# Nanobody changes against an HflD homolog

The target is the high frequency lysogenization protein HflD homolog from Xanthomonadales.

Target sequence: MKDRALALAALLQALEAVTRLARQGQVPQELAEPLIASAFRIDADSTEAVYGGAAHLRVGLQLLAAHAGGQPGSSAPLARMGMNVLQVERSLAARQEMLRGLGRGIEDLAQASGHLPMLDPARLSGLGELYAQTISKLTPRVMVQGEPTVLSRSDVVLQIRALLMAAVRAAVLWRQLGGSYWDFFLRRGAIAEAARRWLRTIES

Starting nanobody, numbered sequentially along the chain: DVQLQASGGGSVQAGGSLRLSCVASQNTFRAISMGWYRQVPGSQRERVALISYFGASYAGSVEGRFTISRDNAKNSIYLQMNNLKPEDSAVYYCRALYSRQYWGQGTQVTVSS

All structures and binding outcomes here are predictions, untested by experiment.

## 1. What happens with Ala31 to Val and Arg95 to Val?

This mutant is far less likely to bind, by the model, and has no reliable pose. In CDR1, Ala31 only grazes target Gln176. In CDR3, Arg95 forms salt bridges with target Asp43 and Asp45 and hydrogen-bonds to the Ala44 backbone. Valine's side chain can do neither, a plausible cause.

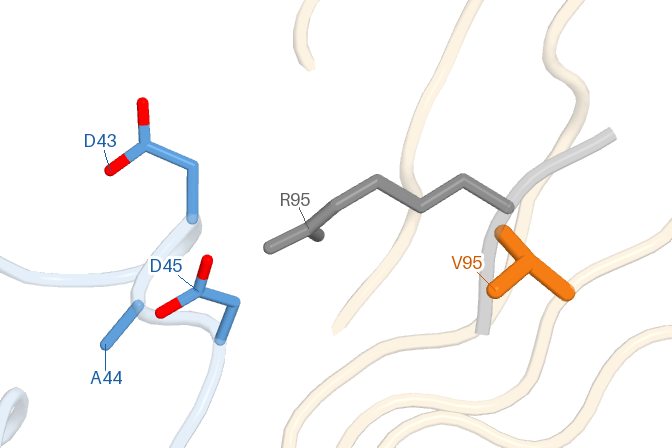
Arg95 to Val near target Asp43, Ala44 and Asp45, with the old side chain gray, the new one orange and target residues blue. In every panel, a dashed line is a polar contact in that particular model; the text follows the consensus of the predictions, so the two can differ.

## 2. How do Ser52 to Gly and Gln101 to Glu fare?

The modelled interaction gets much weaker, with no dependable placement. Glycine removes the CDR2 side chain resting on target Ile42. CDR3's Gln101 lies against target Asp45, backbone bonded to backbone, so a glutamate there may be repelled.

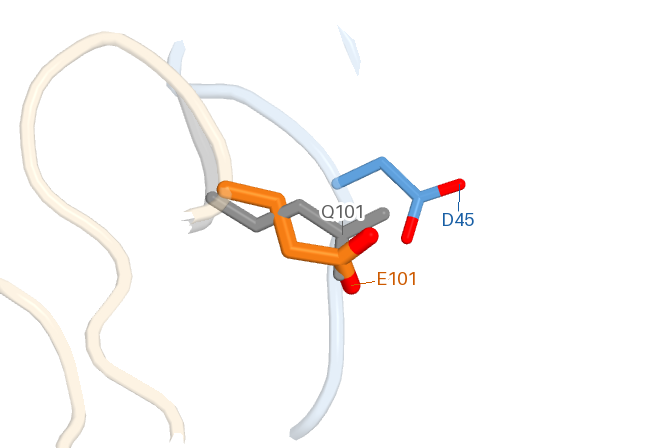
Gln101 to Glu by target Asp45, overlaid on the earlier pose.

## 3. What does Ser33 to Thr do?

Binding becomes far less likely, by the model, and the pose is uncertain. CDR1's Ser33 just brushes target Ile42, and threonine keeps the hydroxyl while adding a methyl. The contacts do not explain the drop.

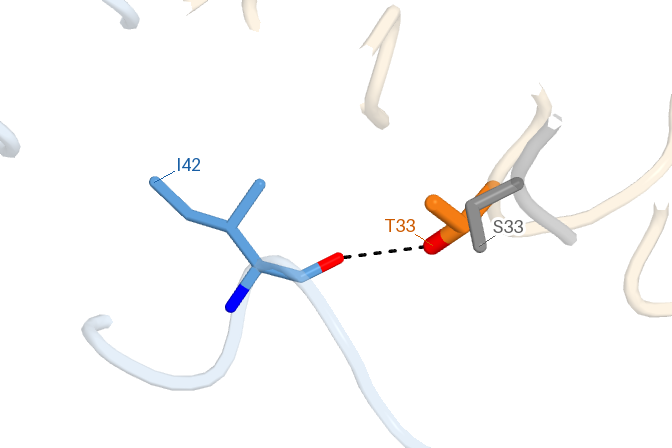
Ser33 to Thr beside target Ile42.

## 4. What about Arg95 to Asn with Arg100 to Lys?

The modelled interaction weakens sharply, leaving no trustworthy pose. Lysine preserves the charge at CDR3 position 100, on the fringe of target Asp45 and Ser46. The likelier cause is Asn95, too short and uncharged to replace arginine's salt bridges.

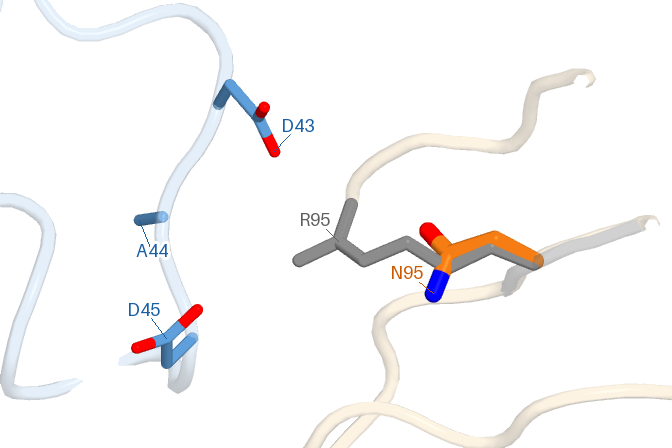
Arg95 to Asn near target Asp43, Ala44 and Asp45, overlaid on the earlier pose.

## 5. What follows from Leu50 to Tyr?

By the model, this mutant is much less likely to bind and cannot be placed reliably. CDR2's Leu50 sits against target Ile42, a natural hydrophobic pairing. Tyrosine's larger, more polar ring may not fit there.

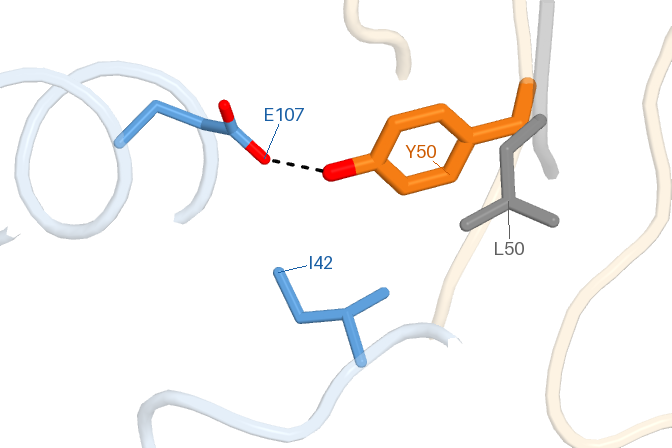
Leu50 to Tyr with target Ile42 and Glu107.

## 6. How do Ile32 to Pro and Arg95 to Ile compare?

The modelled interaction is far weaker, and no clear pose emerges. CDR1's Ile32 nestles against target Thr47, Leu173 and Leu177, with a backbone hydrogen bond to Gln176. Proline constrains that backbone and removes its NH, while Ile95 gives up the positive charge. Either could be responsible.

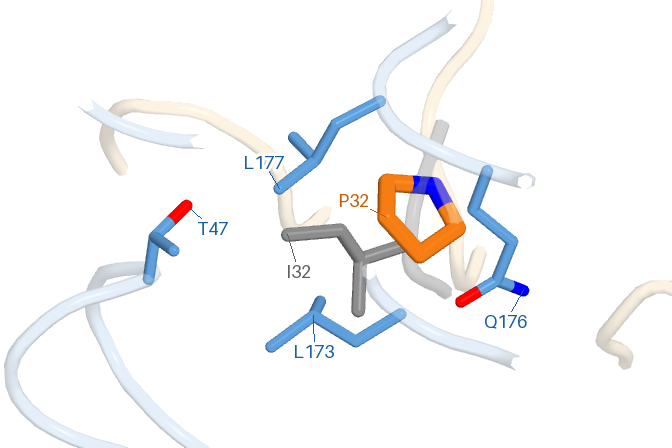
Ile32 to Pro among target Thr47, Leu173, Gln176 and Leu177, overlaid on the earlier pose.

## 7. What comes of Leu97 to Asp and Gln101 to Glu?

The mutant is less likely to bind, by the model, and its placement is unsure. CDR3's Leu97 lies along target Ala44, Asp45 and Ser46. Both changes bring negative charge toward this acidic loop, which suggests repulsion.

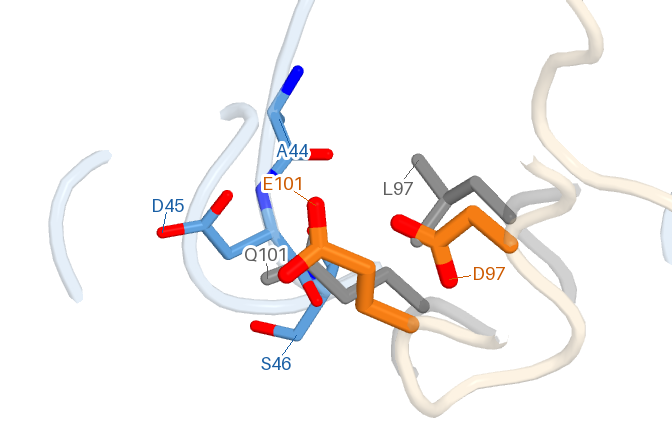
Leu97 to Asp and Gln101 to Glu by target Ala44, Asp45 and Ser46, overlaid on the earlier pose.

## 8. What is the effect of Phe29 to Tyr and Ser99 to Leu?

The modelled interaction stays about the same, so the starting design remains the running best. Tyr29 in CDR1 hardly meets the target. Leu99 in CDR3 keeps the backbone bond to target Thr47 and adds contact with Asp3. Perhaps offsetting this, binder Ile32 leaves target Leu177, and binder Ser57 loses its hydrogen bond to target Glu107.

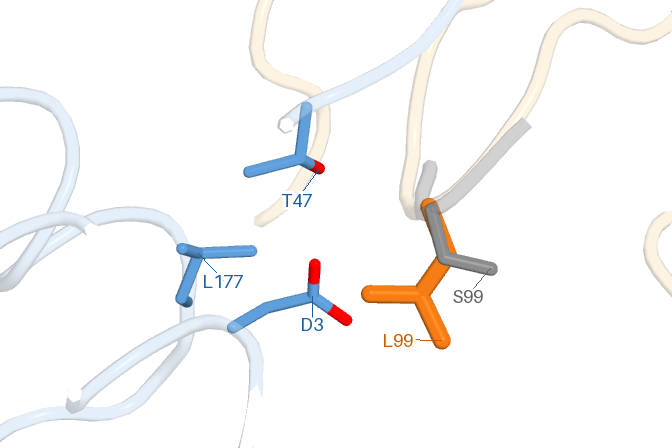
Ser99 to Leu with target Asp3, Thr47 and Leu177.

## 9. How does Phe29 to Asp turn out?

The modelled interaction gets stronger, and this mutant becomes the running best. Phenylalanine only skims target Arg175 and Gln176, whereas aspartate forms a salt bridge with the former and a backbone hydrogen bond to the latter. Charge pairing seems to suit this spot better than a ring.

The pose also shifts. Binder Tyr53, Phe54 and Ala56 gain contacts with target Leu99, Arg169 and Glu107 respectively, and binder Arg30 escapes the like charge of target Arg4. Binder Ile32 loses its contacts with target Thr47 and Gln176.

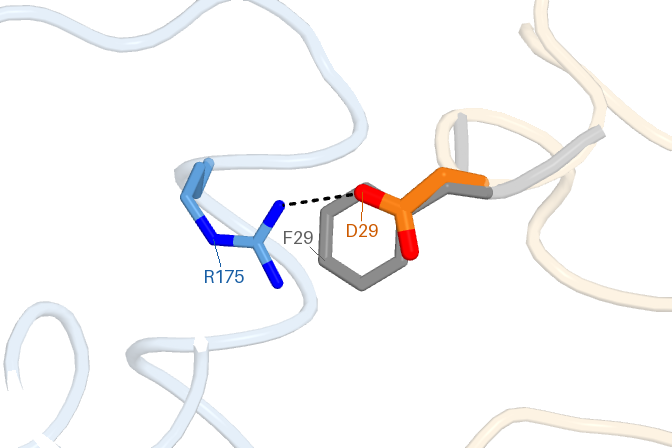
Phe29 to Asp by target Arg175, with the old binder overlaid on the new pose.

## 10. What happens with Arg95 to Gly and Leu97 to Ile?

Against the new running best, binding is far less likely, by the model, with no settled pose. Both original residues meet target Asp45. Isoleucine keeps leucine's hydrophobic character, so suspicion falls mainly on glycine erasing the salt bridge.

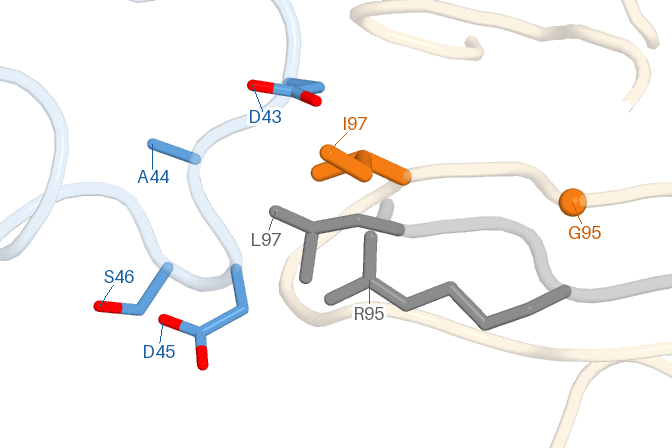
Arg95 to Gly and Leu97 to Ile beside target Asp43 through Ser46.

## 11. How do Asp29 to Pro and Ser52 to Asn fare?

The modelled interaction gets weaker. Pro29 makes no lasting target contact, giving up the bonds to Arg175 and Gln176, while Asn52 grazes target Ile42 much as serine does. Other contacts are traded, but the missing salt bridge is the simplest explanation.

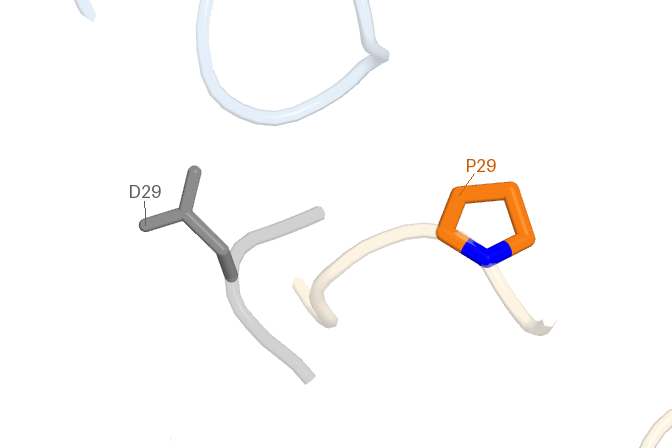
Asp29 to Pro, with the old binder overlaid on the new pose and no target residue near enough to draw.

## 12. What about Ala31 to Asp with Ile32 to Met?

The model finds this mutant much less likely to bind and gives no firm pose. Ala31 bonds through its backbone to target Gln176, and Ile32 leans on target Leu173. An added charge or a longer, more flexible side chain could unsettle this stretch of CDR1.

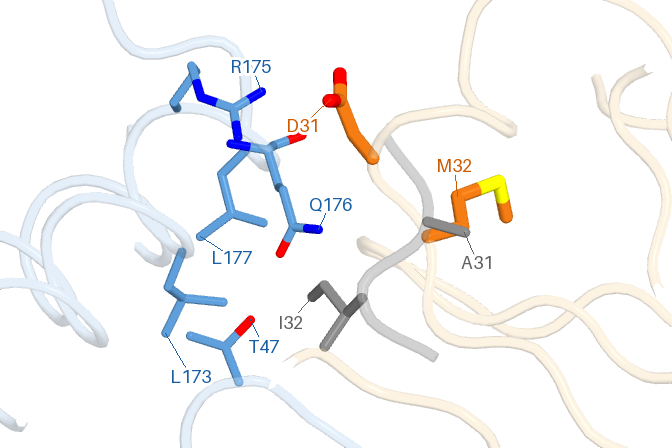
Ala31 to Asp and Ile32 to Met near target Leu173, Arg175 and Gln176, overlaid on the earlier pose.

## 13. What do Phe54 to Trp and Gly55 to Ser do?

The modelled interaction gets much stronger, making this the running best. In CDR2, Trp54 keeps phenylalanine's contacts with target Leu102, Ile106 and Arg169, extends to Ala39, Leu99 and Met165, and hydrogen-bonds to the Ala39 backbone. Its larger ring probably fills this mostly hydrophobic pocket better while offering an NH donor.

Ser55 settles against target Glu107, which glycine only brushes, and binder Tyr53 gains a hydrogen bond to target Arg175. Neither change is tested alone, so they share the credit.

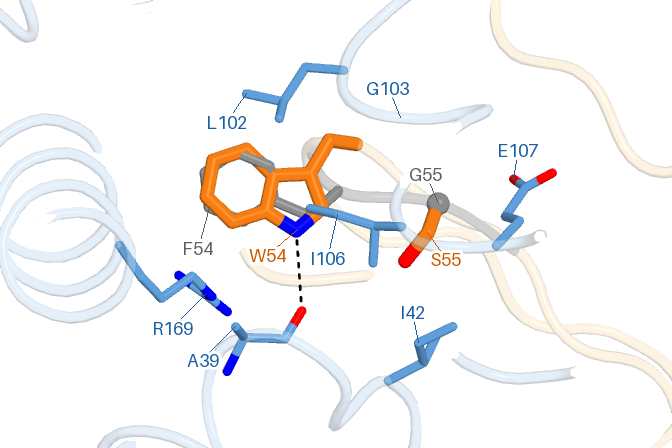
Phe54 to Trp and Gly55 to Ser among target Ala39, Leu102, Ile106, Glu107 and Arg169.

## 14. What comes of Leu97 to Ala and Tyr98 to Arg?

Binding is far less likely, by the model. Ala97 keeps target Asp45 but loses Ser46. Arg98 hydrogen-bonds to target Thr47 and Leu177, which tyrosine hardly reaches, yet approaches the positive target Arg4. Binder Asp29 also loses its bonds to target Arg175 and Gln176. These costs apparently outweigh the gains.

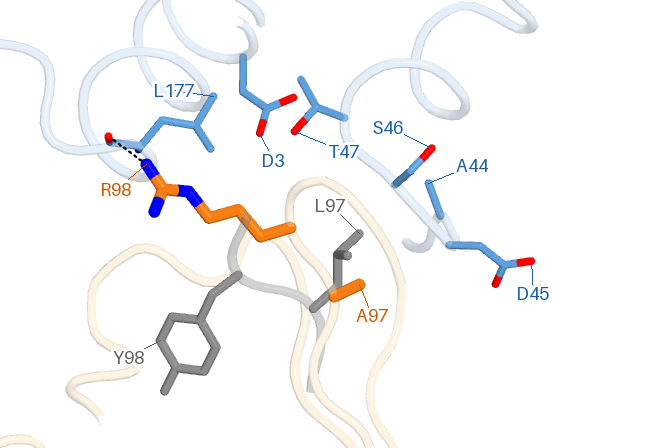
Leu97 to Ala and Tyr98 to Arg near target Asp45, Ser46, Thr47 and Leu177.

## 15. How do Ser33 to Thr and Leu97 to Thr compare?

This mutant is more likely to bind, by the model, and takes over as the running best. Thr33 hydrogen-bonds to the backbone of target Ile42 and Ala44, which serine only grazes. Thr97 stays against target Asp45 and also bonds to the Ala44 backbone. Binder Arg95 loses its own Ala44 bond but gains a salt bridge to target Asp43.

Small hydroxyl side chains appear to suit this loop's backbone. Yet Thr33 alone fares badly in the starting design, so any benefit seems to depend on Thr97 or the changes adopted since.

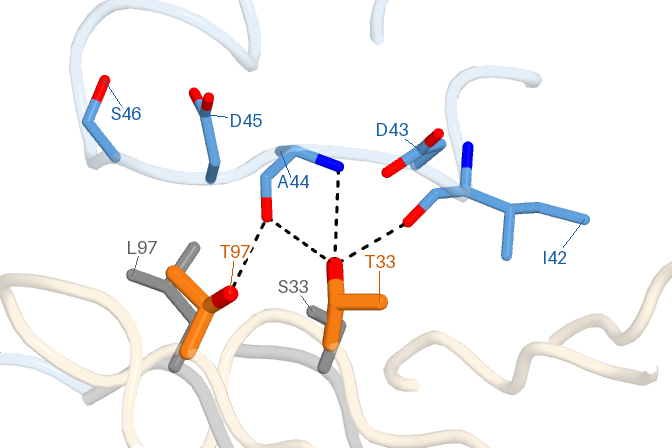
Ser33 to Thr and Leu97 to Thr along target Ile42 through Ser46.

## 16. What follows from Ala31 to Asn and Tyr53 to Asn?

The modelled interaction weakens greatly, and the pose becomes unreliable. CDR2's Tyr53 rests on target Leu99 and Val172 and hydrogen-bonds to Arg175, a span asparagine probably cannot cover. Asn31 may also disturb the backbone bond to target Gln176.

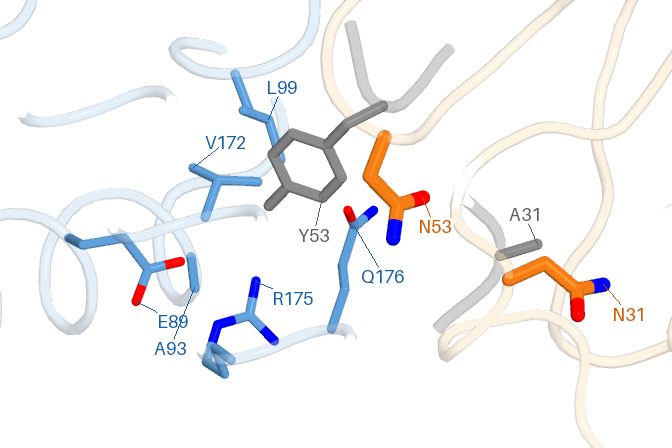
Ala31 to Asn and Tyr53 to Asn near target Leu99, Val172, Arg175 and Gln176.

## 17. What is the effect of Thr33 to Tyr and Ser52 to Tyr?

By the model, binding becomes much less likely. Tyr33 trades threonine's hydrogen bonds for ones to target Arg169 and the Arg41 backbone. Tyr52 stays on target Ile42 and bonds to Glu107. However, binder Asp29 loses target Arg175 and Gln176, suggesting that the bulky rings push CDR1 out of position.

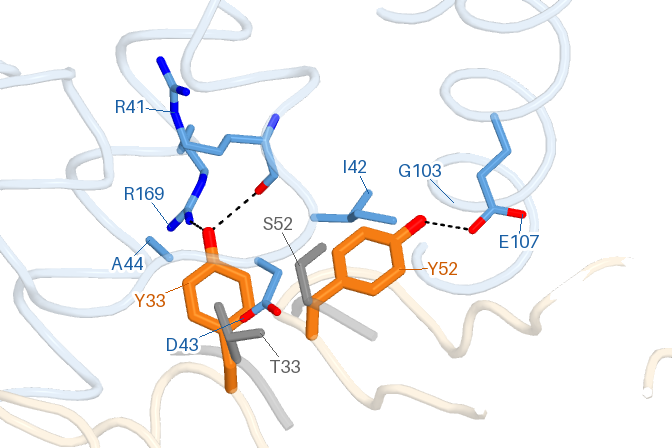
Thr33 to Tyr and Ser52 to Tyr with target Arg41, Ile42, Glu107 and Arg169.

## 18. What happens with Ile32 to Ser and Trp54 to Ile?

The modelled interaction is far weaker, with no credible pose. Serine removes the hydrophobic side chain facing target Leu173. Isoleucine lacks tryptophan's breadth and the NH that can bond to target Ala39. Both losses may matter.

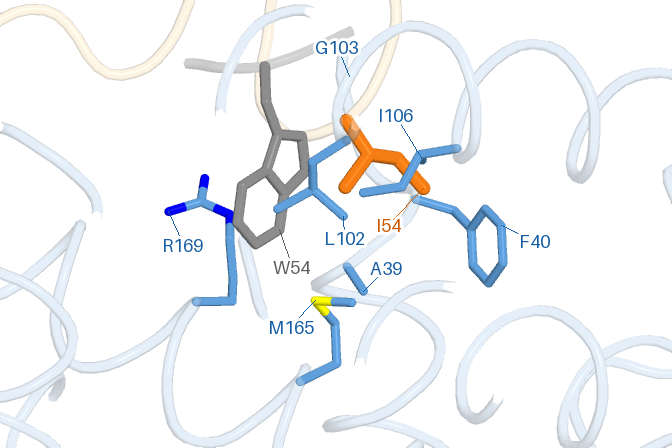
Trp54 to Ile among target Ala39, Leu102, Ile106, Met165 and Arg169, overlaid on the earlier pose.

## What does this target want from a binder?

The best design overall is mutant 15, carrying Phe29 to Asp, Ser33 to Thr, Phe54 to Trp, Gly55 to Ser and Leu97 to Thr. Its interface is confidently predicted, and its modelled interaction is much stronger than the starting design's.

Final sequence: DVQLQASGGGSVQAGGSLRLSCVASQNTDRAITMGWYRQVPGSQRERVALISYWSASYAGSVEGRFTISRDNAKNSIYLQMNNLKPEDSAVYYCRATYSRQYWGQGTQVTVSS

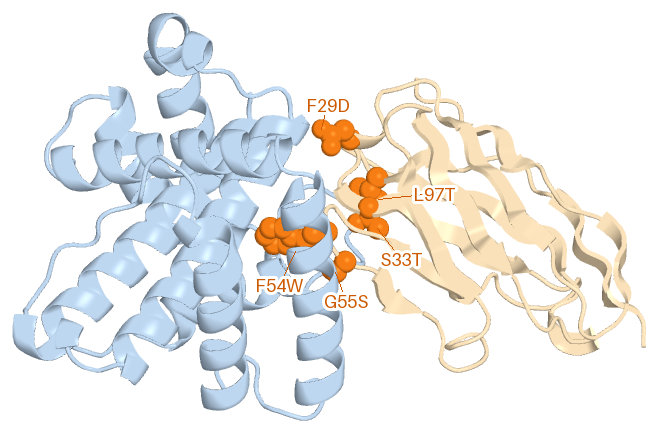
The final complex, with the target pale blue, the binder pale orange and the changed side chains as orange spheres.

On the target's helices, the predictions favor tryptophan at binder position 54, in the pocket around Leu102, Ile106 and Met165, paired with serine at 55 against Glu107. They also favor aspartate at 29 facing Arg175, isoleucine at 32 on Leu173, and tyrosine at 53 across Leu99 and Val172.

Along the target's Ile42 to Asp45 loop, they favor arginine at binder position 95, alongside framework Arg47, to pair with Asp43. Threonines at 33 and 97 together supply hydrogen bonds to the loop's backbone.

The predictions disfavor removing Arg95, placing acids at 97 or 101, putting tyrosine at 33, 50 or 52, and replacing Ala31 or Ile32, though most of these changes are tested only in pairs. New contacts do not appear to pay when they come at the cost of Asp29's salt bridge.